The site on this Streptomyces DUF7848 domain-containing protein poses a mixed chemical problem. A nonpolar patch of tryptophan, proline and alanine lies between a serine-bearing loop and a charged stretch of helix, so a binder must cover a greasy surface while accommodating the polar groups around it.

Target sequence: MATPVPVPTRMEIQITGIRAHFAECVTEQDDGEMCDACSSAWDSPVPANAWIRAHADEKGHTKFKKHTEEDVTTFTRPARAK

The starting design is a helical minibinder of 68 residues: HSPSLSDLILTAAYLVLDDPEVRAEVIRRARAAESEEEFRRAVDEAAREYPGDAERIRAFGREVLRKM

Folding the sequences together gives this model.
Amino acid sequence: MATPVPVPTRMEIQITGIRAHFAECVTEQDDGEMCDACSSAWDSPVPANAWIRAHADEKGHTKFKKHTEEDVTTFTRPARAK
Amino acid sequence: HSPSLSDLILTAAYLVLDDPEVRAEVIRRARAAESEEEFRRAVDEAAREYPGDAERIRAFGREVLRKM
């Protein structure tokens, strides 16, 4: 009886959800506290950009991060693809 | 994800309205509304007061209400 030889594998990634886009204000305020305001999340970056403009106009804040989140899953397959 | 009403108002205004003075006033009135009826009235009154922007102001109202 032959001992089975393990088949080489590699991990693959699959995007399983819709991208979520949101903005974060990372401006340090005059008292040393971070603003830390976050926008709601949207399925497009366009409303997050609008939120940044609105927040900058209302607060005079200038430093922001834009976030994109994607759900992914992993699966394994033989190392040689089709 | 569902945006907050505040974020809906701000983002819709900045996406739809071009004139900064009109935009600021529409935001102020929309935020002051305490009900959907008050919101619809505020939009309609703003559109009458700024006729050059009336179509955009009404589009703003529809966008907020659609996601409300």

All structures and changes in binding described here are predictions from a computational model, not experimental observations. Each variant adds mutations to the best binder so far, called the reference.

## Variant 1: S4I/T11L

Binder Ser4 hydrogen-bonds through its backbone to target Ser40, while Thr11 sits against the target's nonpolar patch of Trp42, Pro47, Ala50 and Trp51. With S4I/T11L, the design scores far below the reference. No reliable bound structure emerges. Leucine may be too bulky for position 11, but the loop mutation could also be responsible.

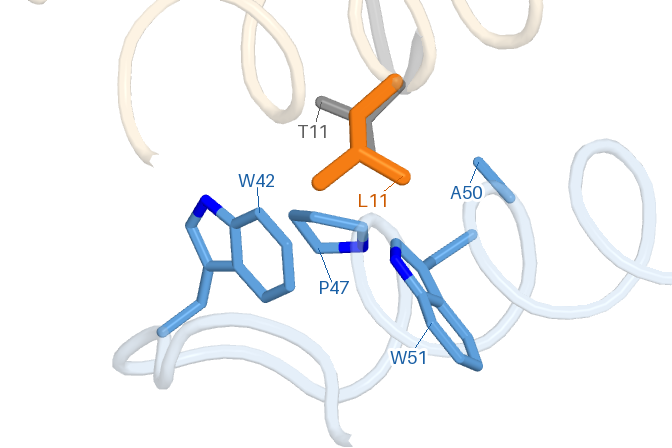
T11L overlaid on the earlier design's pose, with the old side chain gray, the new one orange, and target Trp42, Pro47, Ala50 and Trp51 blue. Only one of the repeated predictions is pictured each time, with dashes for its possible hydrogen bonds; the discussion ignores those that don't recur across predictions.

## Variant 2: T11E/E63A

T11E puts a carboxylate where threonine meets the nonpolar patch, and E63A changes a fourth-helix residue with no stable target contact. This variant is expected to be a much weaker binder. Its placement is uncertain, but the cost of burying a charge among nonpolar groups is a likely cause.

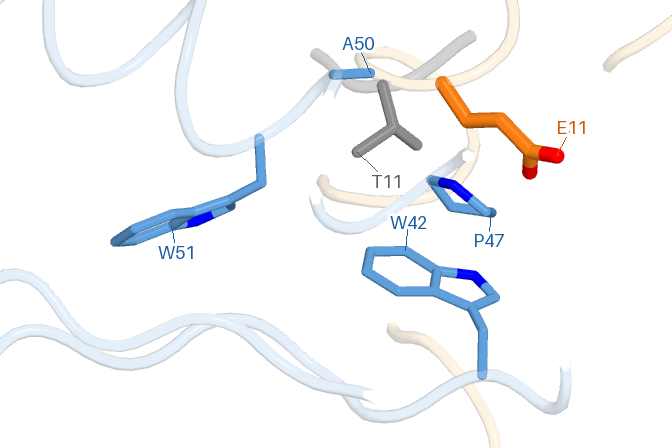
T11E beside target Trp42, Pro47, Ala50 and Trp51.

## Variant 3: D7Q/Y14S

Binder Asp7 hydrogen-bonds to target Ser40 and Trp51 and rests against Trp42. Binder Tyr14 lies across target Ala50, Arg53, Ala54 and Asp57, with hydrogen bonds to both charged residues. Replacing the pair gives a design that scores far below the reference and has no dependable pose. Glutamine alters reach and charge, and serine gives up the ring's broad surface; either could be costly.

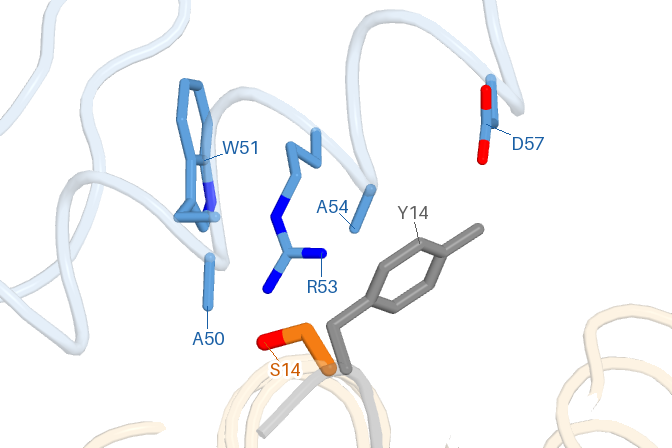
Y14S overlaid on the earlier pose, near target Ala50, Arg53, Ala54 and Asp57.

## Variant 4: Y14M/R23H

Y14M trades the ring lying on the target helix for a flexible chain, and R23H replaces an arginine that only grazes target Asp57. A much weaker binder is expected. The complex cannot be modelled with confidence, but hydrophobicity alone may be a poor substitute for tyrosine's flat ring and hydroxyl.

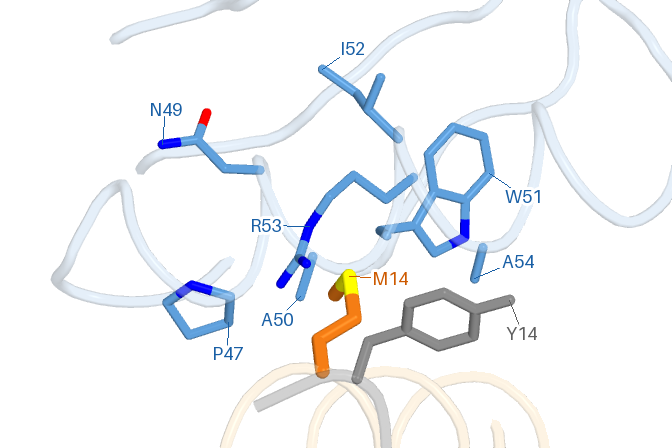
Y14M overlaid on the earlier pose, with target residues including Ala50, Arg53 and Ala54.

## Variant 5: P3A/D7L

P3A removes a proline that leans on target Trp42, and D7L replaces the hydrogen-bonding partner of target Ser40 and Trp51. The pair scores far below the reference, with no trustworthy bound arrangement. Leucine resembles aspartate in shape, but its side chain cannot accept hydrogen bonds, which plausibly contributes.

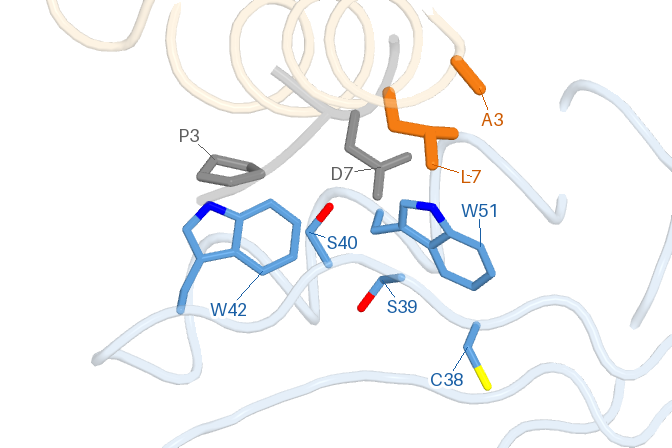
P3A/D7L overlaid on the earlier pose, near target Ser40, Trp42 and Trp51.

## Variant 6: T11L/L15V

T11L enlarges the residue on the nonpolar patch, while L15V shortens one touching target Ala50. The result is expected to be a far weaker binder, and its pose is unresolved. Both designs with Leu11 fare badly, which suggests crowding, although neither tests that mutation alone.

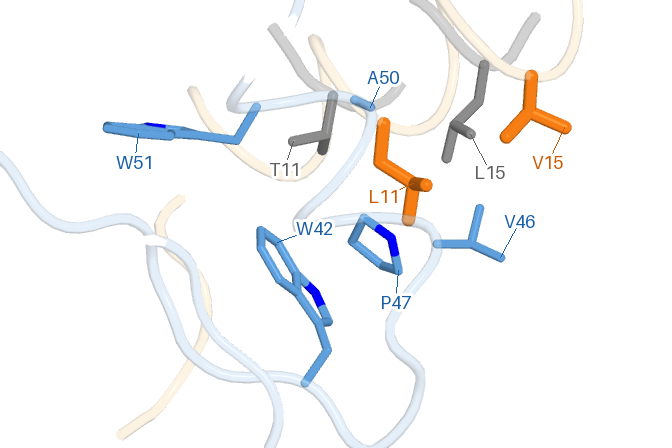
T11L/L15V with target Trp42, Val46, Pro47, Ala50 and Trp51.

## Variant 7: H1S/L5R

Binder His1 rests on target Ala41, and binder Leu5 has no lasting contact with the target. H1S/L5R scores above the reference, and both mutations are carried forward. The new Ser1 only brushes target Ala41 and the new Arg5 finds no steady partner, so the contacts do not explain the gain.

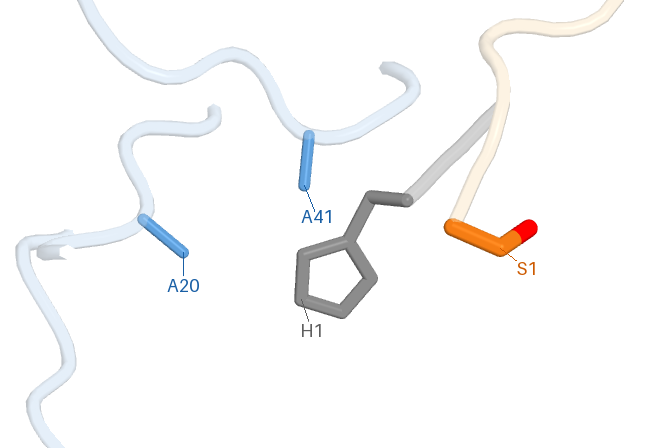
H1S with target Ala20 and Ala41.

## Variant 8: S6R/A12G

Ser6 and Ala12 lie in the binder's first helix, and neither consistently touches the target. With S6R/A12G, the design is expected to be a stronger binder and becomes the reference. Arg6 forms a salt bridge with target Glu58, while binder Arg31 loses its own bridge to that residue. Gly12 stays off the interface. Position 6 may be the better place from which to reach this charge, though the two mutations are not tested separately.

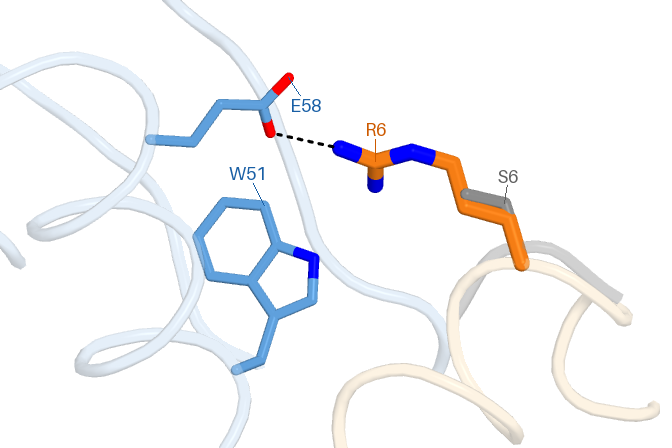
S6R with target Trp51 and Glu58.

## Variant 9: T11V/V16I

T11V swaps a hydroxyl for a methyl group on the nonpolar patch, and V16I changes a residue without stable target contacts. The variant scores above the reference and takes its place.

Val11 touches the same target residues as threonine did, and Ile16 remains out of contact. Binder Leu8 now meets target Trp42, while binder Pro3, Asp7 and Leu15 lose packing against target Ser40, Trp42 and Val46, respectively. Valine probably suits the patch because it keeps threonine's compact, branched shape without leucine's bulk or glutamate's charge. A contribution from Ile16 cannot be excluded.

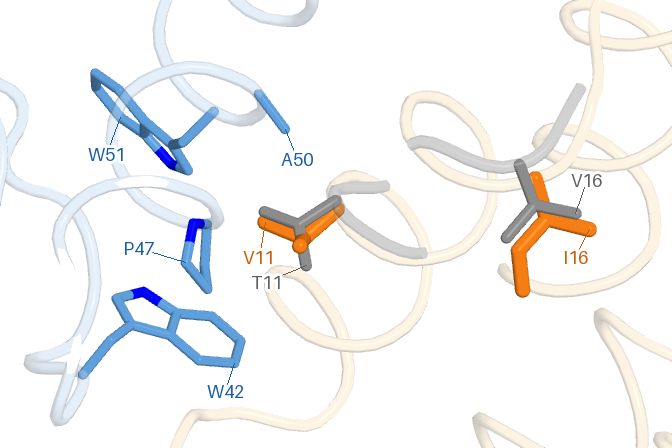
T11V/V16I with target Trp42, Pro47, Ala50 and Trp51.

## Variant 10: L10E/R23L

Binder Leu10 covers target Ala54. In the current reference, binder Arg23 forms a salt bridge with target Asp57, although it also lies near the target's positive Arg53. L10E/R23L is expected to be a weaker binder. Glu10 brings negative charge close to target Glu58, and Leu23 makes no steady contact. Repulsion, lost packing and the missing bridge may all contribute.

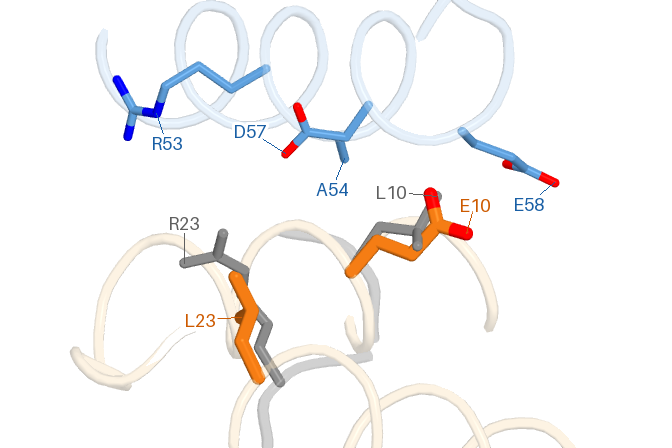
L10E/R23L with target Arg53, Ala54, Asp57 and Glu58.

## Variant 11: R6V/R31P

Binder Arg6 pairs with target Glu58, which binder Arg31 now only skims. Changing them to valine and proline gives a design that scores below the reference. Neither new residue engages the target, and the bridge from binder Arg23 to target Asp57 also disappears. Lost charge pairing is a likely reason, and proline may also disturb the binder's second helix.

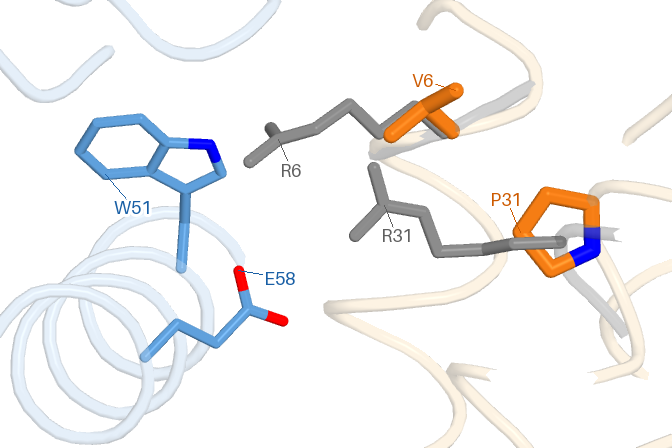
R6V/R31P with target Trp51 and Glu58.

## Variant 12: S4T/D7Q

Both mutations affect residues that hydrogen-bond to target Ser40, with Asp7 also bonding to target Trp51. The variant scores far below the reference.

Thr4 keeps the backbone bond. Gln7 bonds to target Ser40 and the backbone of Cys38, but not to Trp51. Binder Arg6 also loses its salt bridge, and binder Val11 no longer meets target Ala50. The longer side chain seems to engage the loop at the expense of contacts with the target helix.

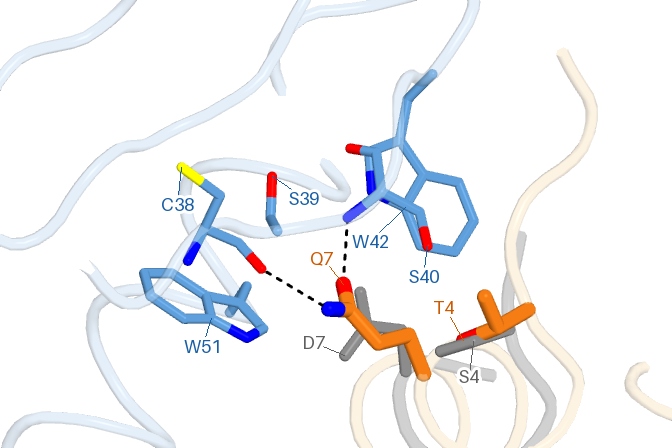
S4T/D7Q with target Cys38, Ser39, Ser40, Trp42 and Trp51.

## Variant 13: S1E/D7L

S1E changes a terminal residue in faint contact with target Ala41, and D7L removes the carboxylate linking target Ser40 and Trp51. This design is expected to be a much weaker binder, and no convincing complex is found. Since Ser1 touches so little, the loss of aspartate's hydrogen bonds is the likelier cause.

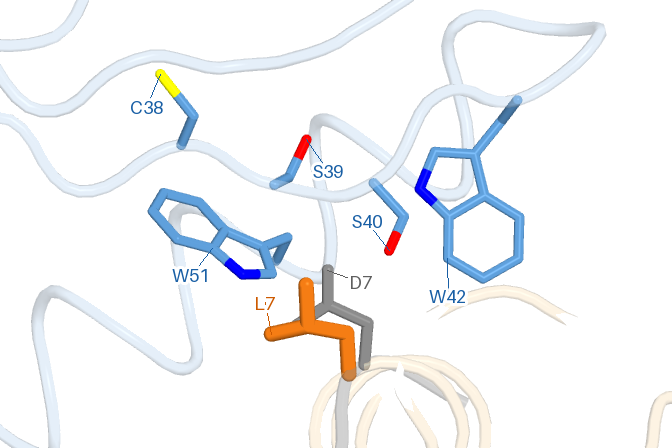
D7L overlaid on the earlier pose, near target Ser40, Trp42 and Trp51.

## Variant 14: P3M/V22L

Binder Pro3 lies against target Trp42, whereas Val22, in the binder's second helix, has no regular partner on the target. P3M/V22L scores below the reference. Met3 reaches both Ser40 and Trp42 of the target, and that tryptophan gains contact with binder Asp7 but loses binder Leu8. Proline's rigidity may be worth more than methionine's reach, though Leu22 could also play a part.

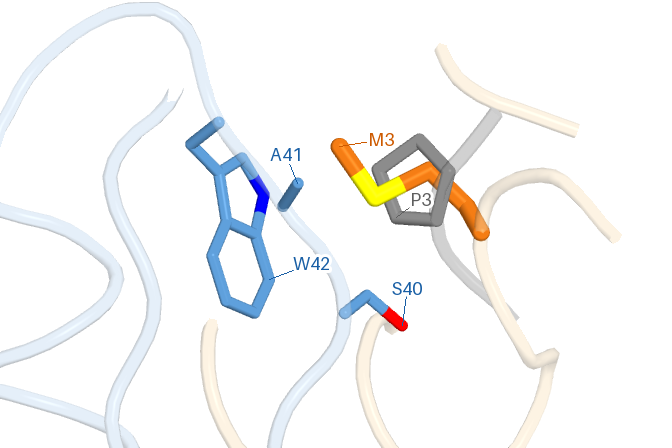
P3M with target Ser40, Ala41 and Trp42.

## Variant 15: D7L/Y14R

D7L takes away the side chain bonded to target Ser40 and Trp51, while Y14R replaces the ring lying over target Arg53, Ala54 and Asp57. A far weaker binder is expected, and its position on the target is unclear. Arginine might be repelled by target Arg53, but every other design with D7L fares badly too, so this says little about Arg14 itself.

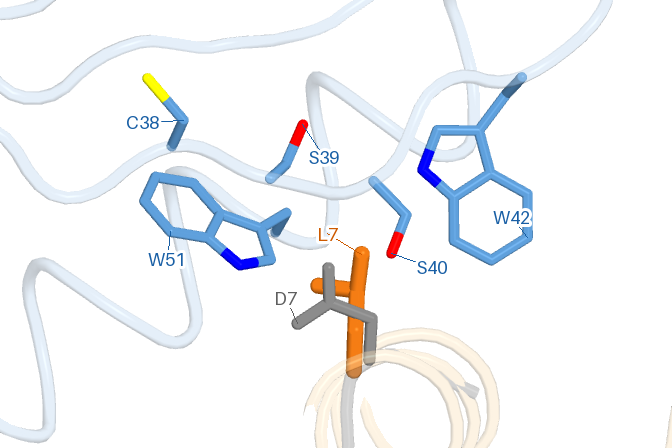
D7L overlaid on the earlier pose, with target Cys38, Ser39, Ser40, Trp42 and Trp51.

## Variant 16: Y14N/R31A

Y14N puts a small amide in place of the ring on the target helix, and R31A removes a marginal contact with target Glu58. The design scores far below the reference. Asn14 hydrogen-bonds to target Arg53 and touches Ala54, but loses the packing against Arg53 and all contact with Asp57. As with the other replacements here, the likely shortfall is tyrosine's combination of broad surface and distant hydroxyl.

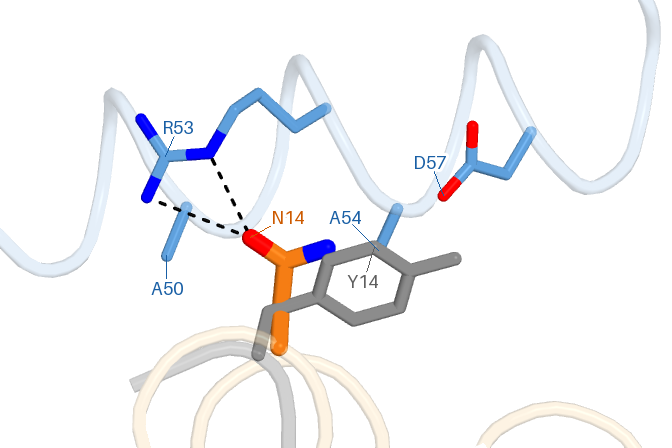
Y14N with target Ala50, Arg53, Ala54 and Asp57.

## What the target asks of a binder

The best design is variant 9, which carries H1S/L5R/S6R/T11V/A12G/V16I. It is expected to be a much stronger binder than the starting design, and its interface is modelled with confidence.

Final sequence: SSPSRRDLILVGAYLILDDPEVRAEVIRRARAAESEEEFRRAVDEAAREYPGDAERIRAFGREVLRKM

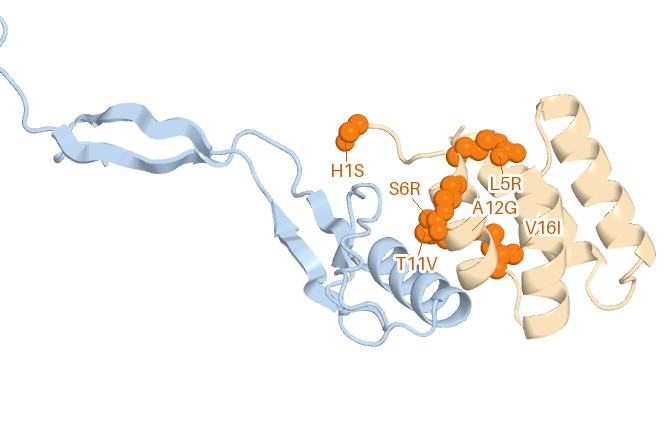
The final complex, with the target pale blue, the binder pale orange and side chains that differ from the start as orange spheres.

The predictions favor an interface carried by positions 7, 11 and 14 of the binder's first helix, although paired mutations make each assignment an inference. Position 7 suits aspartate, which links target Ser40 and Trp51. Position 11 suits a compact nonpolar side chain such as valine, set against target Trp42, Pro47, Ala50 and Trp51. Position 14 suits tyrosine, which covers the target helix and hydrogen-bonds to its Asp57.

Around this core, the favored binder keeps Pro3 and Leu8 on target Trp42, Leu10 on target Ala54 and Leu15 on target Ala50. Its arginines at positions 6 and 23 pair with target Glu58 and Asp57. The predictions argue against removing those arginines, and against a longer or nonpolar residue at position 7, an acid at 10, bulk or charge at 11, and loss of the tyrosine ring at 14.